Scientist: The target is the arsenical resistance operon repressor: MAQDFQLYEKKFKALADQKRLEIMYELCQRGQTCVCDLTEIFEMTQSKLSYHLKILLDAGLIVKETKGTWSYYDLNDAEVNNLLSEELCCIFRKTGKGSCC

The starting design is a 79-residue minibinder: DEEERRRRREEKIEVFVRFLKGFGKGSEEFIEEALVNIIDEEAARAILEAIERIKKASTKEDKLKGLAALVKLMALILA

A model of the two together, with the target as the first chain:
Amino acid sequence: MAQDFQLYEKKFKALADQKRLEIMYELCQRGQTCVCDLTEIFEMTQSKLSYHLKILLDAGLIVKETKGTWSYYDLNDAEVNNLLSEELCCIFRKTGKGSCC
Amino acid sequence: DEEERRRRREEKIEVFVRFLKGFGKGSEEFIEEALVNIIDEEAARAILEAIERIKKASTKEDKLKGLAALVKLMALILA
């Protein structure tokens, strides 16, 4: 708990899934996105999507904001930039832009 | 030996963190040397192959697939 090792292990587990990386990519492209749009984009049940979002949120890779009755998610740019090199962050960027990292 | 297992896992985590932060900055020589010292040869080869897959990937989808595979190997090695 006083050391970062357990937190890094949680981040590795969160990144170890192609679907979760795709979610991170979409958040990078779109910016803050509501959960309703994410279920449509990924054609997932809300419970399956929420499972992935919880893992990413607990790992600190995304952030959540509740606006009224809706939950909005966004990439945690500072954490992703701190964890991944610029070359790896480019995997998530739009062509010619570094907005996600 | 539980303490030793924890120490070895933390050492692996440090190498993996350095790798992710340094990917593409000419740190591959350091990573190869560190891998040989902390994990078995089969696991080290799998990681190196996953790295090459990311570098050779031409599409975003293949790069994401490669990154997920790389980190999945890291998580398995830590287990």

Where does it sit on the target?

Colleague: All structures and binding outcomes here are computed predictions, not measurements. The binder's helix 1 lies along target Phe5, Tyr8, Glu9 and Phe12, and its end and the following loop hydrogen-bond to target Ser85. Helix 4 covers a largely hydrophobic surface that includes target Phe12, Leu15, Ala16, Leu21, Tyr25, Ile91 and Phe92. Each trial edits the reference, meaning the best binder so far, and is compared with it.

Scientist: How would you categorise K21I, F23N and K60D: affinity-enhancing, reducing or neutral?

Colleague: Strongly affinity-reducing, by prediction, so the starting design stays the reference. Binder Phe23 rests against target Glu87 and Leu88 and bonds through its backbone to target Ser85. The small, polar asparagine keeps none of this. Binder Ile21 gains packing against target Tyr8 and Leu83, and binder Asp60 hydrogen-bonds to target Tyr25, but these apparently cannot compensate.

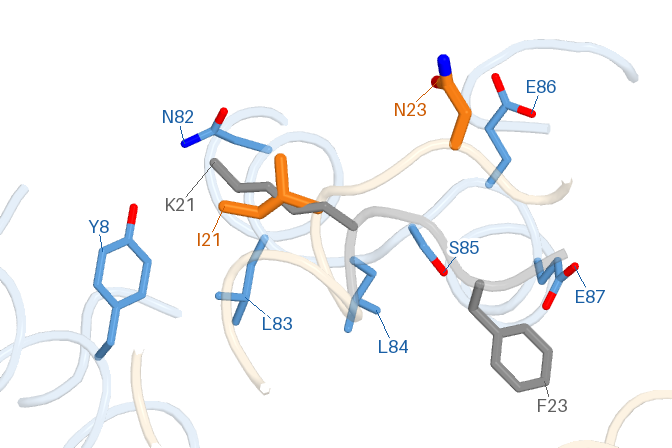
K21I and F23N near target Tyr8, Leu83, Ser85 and Glu87, with old side chains gray, new ones orange and target residues blue. Only one of the repeated predictions is pictured each time, with dashes for its possible hydrogen bonds; only those that persist from model to model count as bonds in the text.

Scientist: Good or bad for binding: V71M with L73A?

Colleague: Good, as modelled, and both edits enter the reference. Binder Met71 meets the same target Phe12, Leu15 and Ala16 as valine, though its longer, flexible chain may fit them better. Binder position 73 has no lasting contact either way. Elsewhere, binder Ile13 adds target Tyr8 and Phe12, and binder Leu67 adds target Ile91. Neither edit can be credited alone.

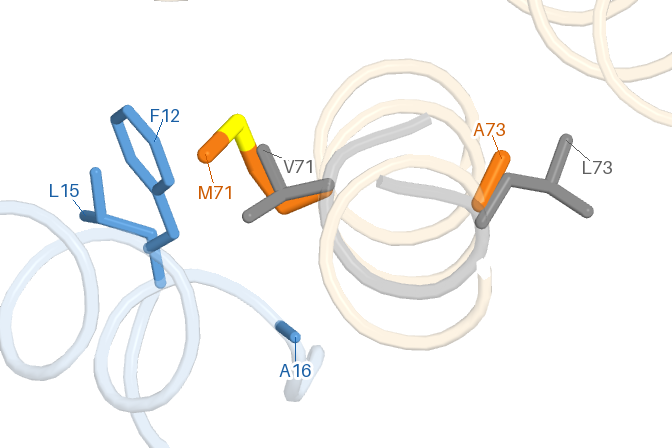
V71M and L73A, with target Phe12, Leu15 and Ala16.

Scientist: Will E10I, F23I and L67W let the binder engage the target more strongly?

Colleague: No, much less strongly in the prediction. At binder position 67, bulky tryptophan trades target Leu21 and Phe92 for Leu84 and Leu88. Binder Ile13 and Met71 both lose target Phe12, suggesting a disturbed fit across both helices. Binder Ile23 keeps the bond to target Ser85 but leaves Glu87, while binder Ile10 still meets target Phe5.

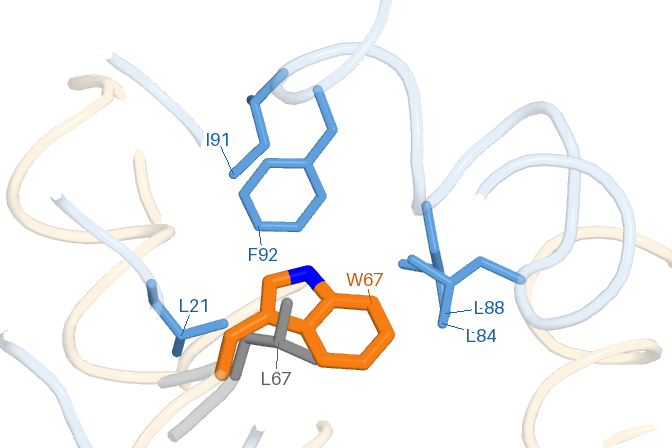
L67W among target Leu21, Leu84, Leu88, Ile91 and Phe92.

Scientist: Which category fits E14G, F16H and G22I?

Colleague: Predicted affinity-reducing. Binder position 14 lets go of target Phe5, and the more polar histidine at 16 lets go of target Phe12. Binder Ile22 gains a backbone bond with target Ser85 and packing against Leu88, but the binder shifts, losing further contacts with target Phe5 and its salt bridge to target Glu9. Gains at one end of helix 1 seem not to repay losses along the rest.

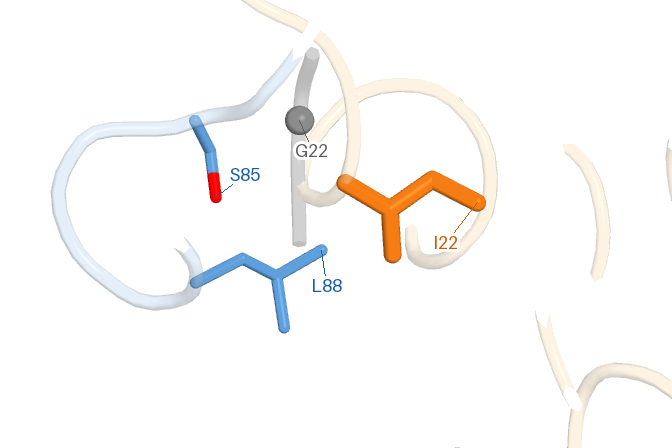
G22I beside target Ser85 and Leu88.

Scientist: Is K60R with M71I good or bad for binding?

Colleague: Bad, the prediction says. Binder Arg60 keeps target Tyr25 and adds packing and a hydrogen bond at target Ile91. Binder Ile71 keeps methionine's partners, yet binder Ile13 loses target Phe12. Isoleucine, like the original valine, branches near the backbone and may fit position 71 less well, though this pair cannot establish that.

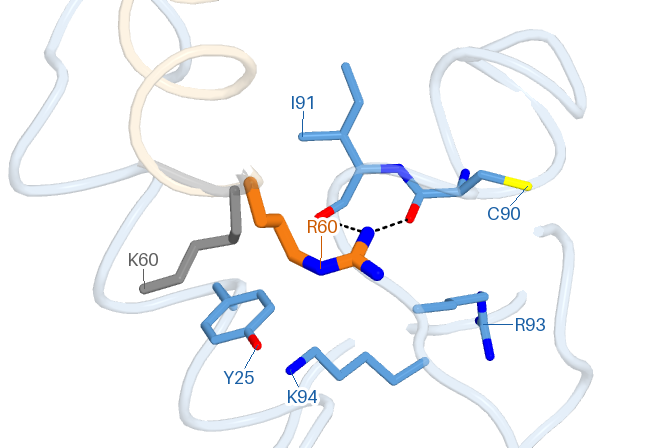
K60R near target Tyr25, Cys90, Ile91 and Arg93.

Scientist: Will K21Y, I54V and L64G strengthen engagement?

Colleague: No, modelled binding is far weaker. Binder Leu64 lies against target Glu22, Ile91 and Phe92. Glycine removes that packing and probably loosens helix 4, whose Lys65 and Ala68 lose target Gln18. Binder positions 21 and 54 go from glancing contacts to none that persist.

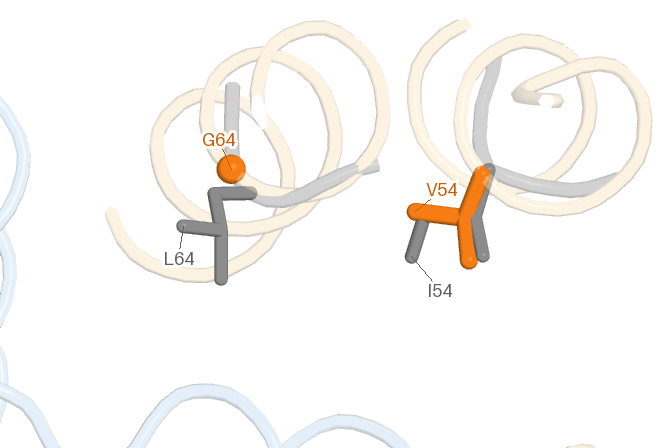
L64G and I54V, with the old binder laid onto the new pose and no target residue close enough to draw.

Scientist: How do you categorise G26I with K72A?

Colleague: Affinity-neutral, as computed, so the reference stands. Binder loop position 26 makes no consistent contact before or after. Shortening binder Lys72 weakens its touch on target Ala16, while binder Ala68 picks up target Asp17. The long lysine appears dispensable.

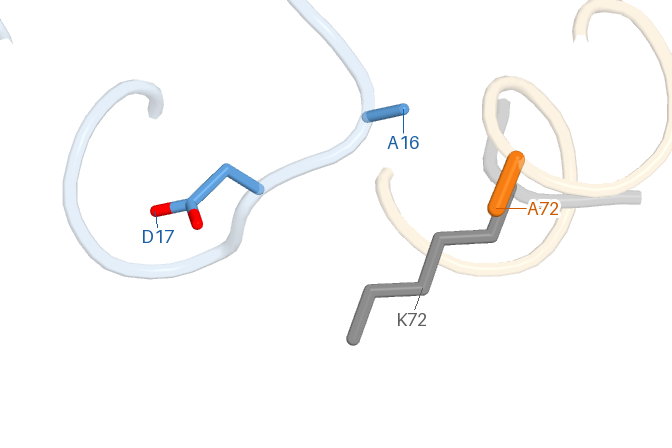
K72A beside target Ala16 and Asp17.

Scientist: Good or bad: I13M and L67I?

Colleague: Very bad for predicted binding. Binder Met13 keeps target Phe5, Tyr8 and Phe12 and adds Glu9. Binder Ile67 exchanges target Phe92 for Leu88, while contacts elsewhere come and go. Leaving that aromatic ring may matter, but the contacts do not clearly explain so large a drop.

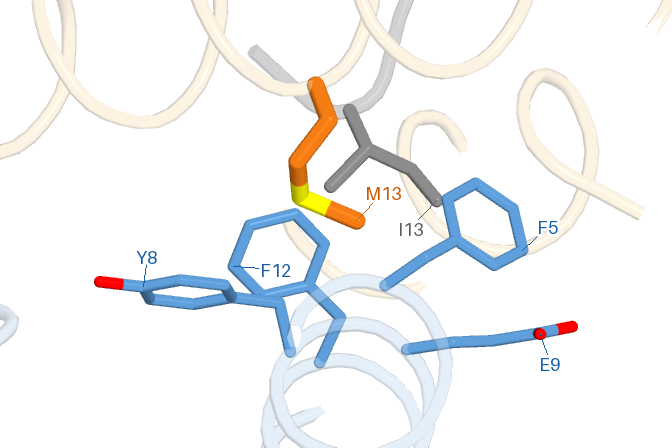
I13M with target Phe5, Tyr8, Glu9 and Phe12.

Scientist: Will F16E, F23L and E61R make the binder hold more strongly?

Colleague: No, it is expected to hold less strongly. Binder Glu16 still meets target Phe12, but a charged group is probably a poorer neighbour for that ring. Binder Leu23 retains target Ser85 and Leu88 but loses Glu87. E61R removes a like-charge pairing with target Glu22, without rescuing the combination.

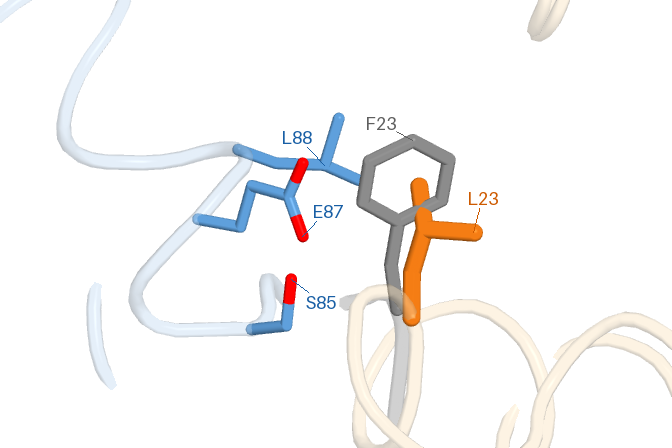
F23L beside target Ser85, Glu87 and Leu88.

Scientist: Enhancing, reducing or neutral: D1S, L64I and K72S?

Colleague: Predicted affinity-enhancing, and all three join the reference. At binder position 64, isoleucine meets target Leu21 and Tyr25 in place of Glu22, Ile91 and Phe92. Binder Lys60 gains target Ile91, and binder Met74 gains target Phe12. Binder Ser72 only grazes target Ala16, and the binder's first residue stays out of the interface. Repacking of helix 4 is a plausible cause, though no edit is isolated.

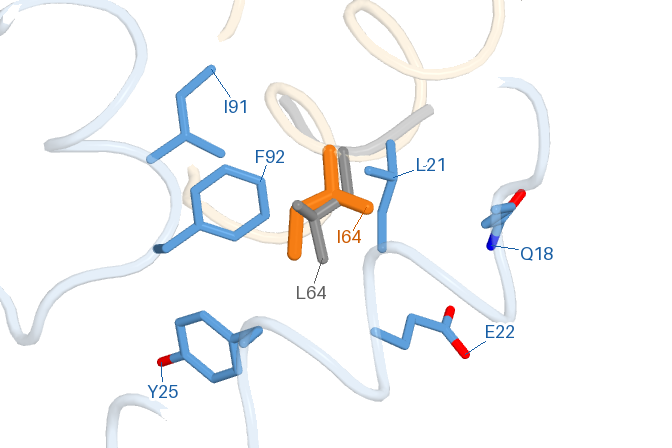
L64I among target Leu21, Glu22, Tyr25, Ile91 and Phe92.

Scientist: Are E10I, G24S and K60T good or bad for binding?

Colleague: Bad, as predicted here. The reference's Lys60 hydrogen-bonds to the backbone of target Cys90 and Arg93 and leans on Ile91. The shorter threonine meets target Tyr25 instead, and binder Met74 loses target Phe12. Binder positions 10 and 24 keep similar contacts, so the helix 4 losses may contribute.

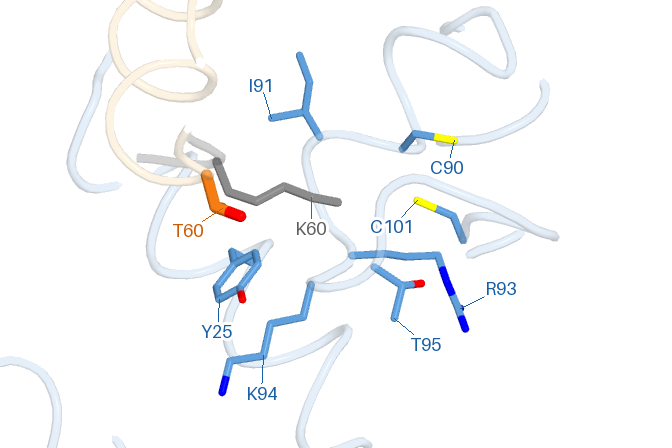
K60T near target Tyr25, Cys90, Ile91 and Arg93.

Scientist: Will R9K, K60R and L67F give stronger engagement?

Colleague: No, about as strong by prediction, so they are not kept. Binder Lys9 preserves the salt bridge with target Glu9, and binder Arg60 preserves lysine's backbone bonds. Binder Phe67 holds target Leu21, Ile91 and Phe92 while adding Leu84 and Leu88. Unlike tryptophan or isoleucine, it retains all of leucine's partners, which may be why it is tolerated.

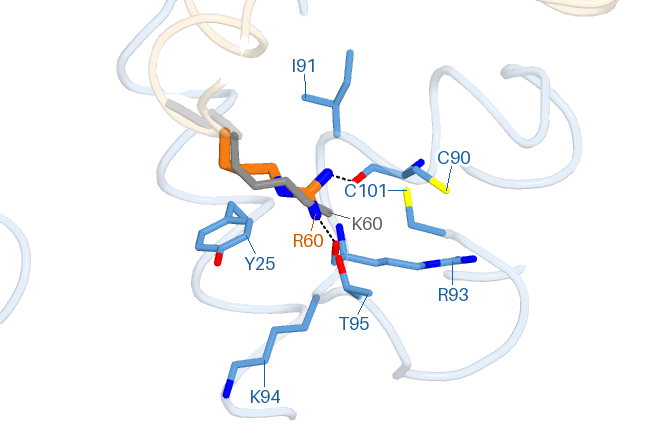
K60R with target Tyr25, Cys90, Ile91 and Arg93.

Scientist: What is the category for E14A, V17A and K60R?

Colleague: Affinity-neutral in the prediction, leaving the reference unchanged. Binder Ala14 largely withdraws from target Phe5, and binder Ala17 loses target Met1 but keeps Tyr8. Binder Arg60 adds target Tyr25 and a bond to the Ile91 backbone, while binder Lys21 reaches target Asn81 and Asn82. Gains and losses may cancel.

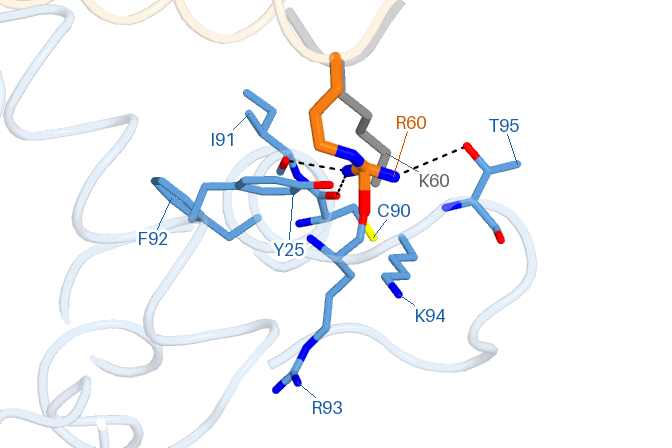
K60R beside target Tyr25, Cys90, Ile91, Phe92 and Arg93.

Scientist: Good or bad for binding: E10F, F16M and G24R?

Colleague: Very bad, as modelled. Despite its size, binder Phe10 only brushes target Phe5, which binder Glu14 also loses. Binder Met16 still reaches target Phe12, but offers no aromatic ring, and binder Met74 drops away from it. Binder position 24 remains marginal beside target Glu87. Poorer coverage of both target rings is a possible cause.

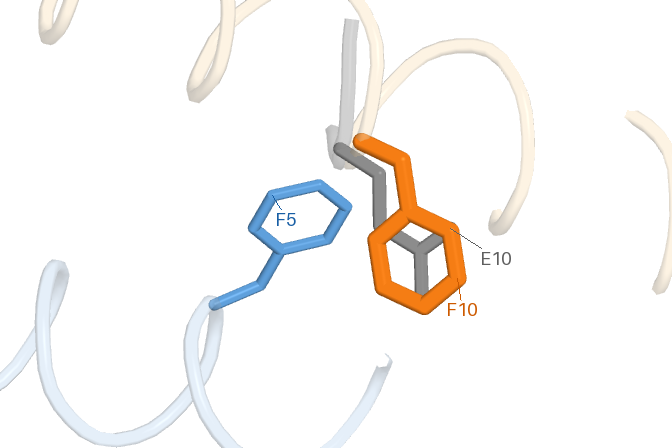
E10F beside target Phe5.

Scientist: Will K21Q, K60E and A68H let it engage more strongly?

Colleague: No, about as strongly, by computation, and the reference stays. Binder Glu60 gives up lysine's backbone bonds and lies against target Tyr25 and Lys94. Binder Gln21 bonds to the backbone of target Asn82, and binder His68 extends from target Gln18 to Ala16 and Asp17. Either these gains compensate, or the lost bonds matter little.

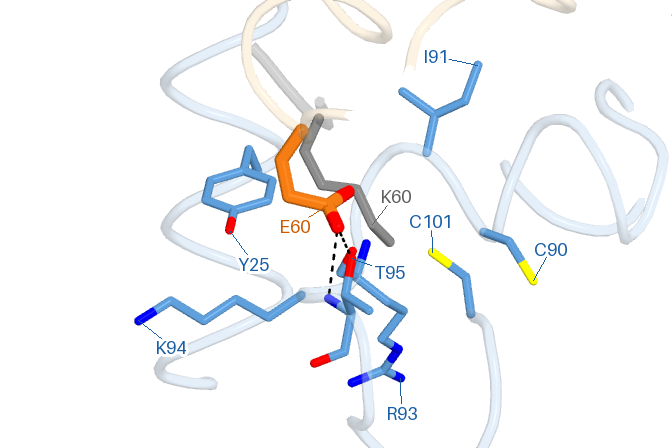
K60E near target Tyr25, Cys90, Arg93 and Lys94.

Scientist: How would you class K21L with L67A?

Colleague: Strongly affinity-reducing, by prediction. Binder Ala67 hardly reaches target Leu21 and Ile91 and loses Phe92, probably leaving a hydrophobic gap. Binder Lys60 also loses its bond to target Arg93. The binder's new Leu21 settles against target Leu83, which is evidently not enough.

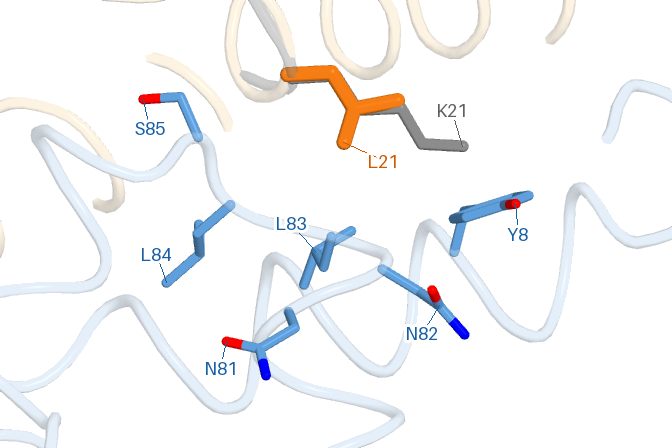
K21L near target Tyr8, Asn82, Leu83 and Ser85.

Scientist: Is G22M with M71P good or bad?

Colleague: Very bad for predicted binding. The reference's Gly22 skims target Ser85, and its Met71 covers target Phe12, Leu15 and Ala16. The edited binder cannot be placed reliably, so there are no new contacts to interpret. Proline lacks the backbone hydrogen a helix needs and may disrupt helix 4, although G22M could contribute.

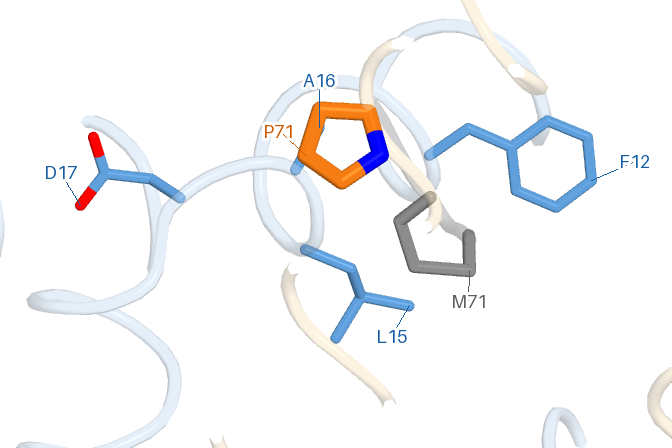
M71P with target Phe12, Leu15, Ala16 and Asp17.

Scientist: Will R9F, L20Y and K60M strengthen the binder's hold?

Colleague: No, the expected hold is far weaker. Binder Phe9 trades the salt bridge with target Glu9 for contact with Phe5. Binder Tyr20 leaves target Phe12 and reaches Leu88, and binder positions 20 and 23 both lose their backbone bonds to target Ser85, perhaps because tyrosine crowds that corner. Binder Met60 meets target Tyr25 and Ile91 without lysine's hydrogen bonds.

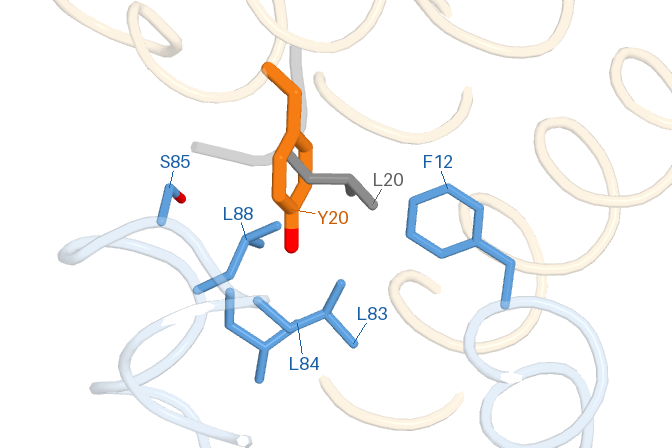
L20Y among target Phe12, Leu84, Ser85 and Leu88.

Scientist: Which design is best overall?

Colleague: The one carrying V71M and L73A, then D1S, L64I and K72S. It is predicted to bind far better than the start, with a confidently modelled interface: SEEERRRRREEKIEVFVRFLKGFGKGSEEFIEEALVNIIDEEAARAILEAIERIKKASTKEDKIKGLAALMSAMALILA

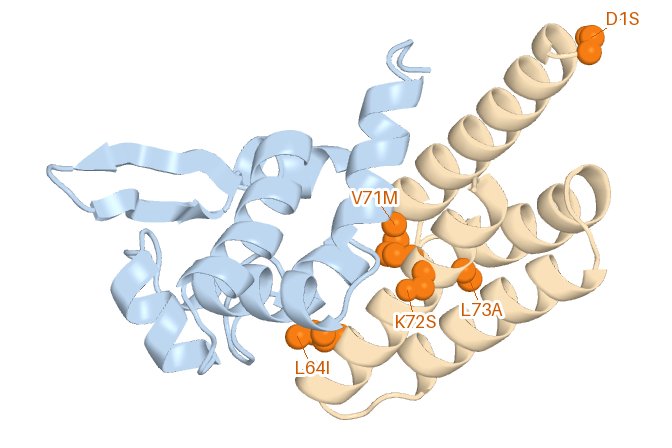
The whole final complex, with the target pale blue, the binder pale orange and side chains that differ from the start as orange spheres.

Scientist: What does this target want from a binder?

Colleague: The edits come in groups, so single-position preferences are inferences. On binder helix 4, the predictions favor well-fitted hydrophobic side chains: methionine at 71 over target Phe12, Leu15 and Ala16, isoleucine at 64 against target Leu21 and Tyr25, and leucine or phenylalanine at 67 spanning target Leu21, Ile91 and Phe92.

Along helix 1 and its loop, they favor a positive charge at binder position 9 for target Glu9, binder Ile13 and Phe16 against the target's aromatic rings, and binder Leu20 and Phe23 with their backbone bonds to target Ser85. Binder position 72 can be small, and position 60 accepts lysine, arginine or, in one combination, glutamate.

They disfavor glycine at binder position 64, proline at 71, alanine, isoleucine or tryptophan at 67, tyrosine at 20, and giving up the rings at 16 and 23. Extra contacts at the rim do not appear to repay a disturbed hydrophobic centre.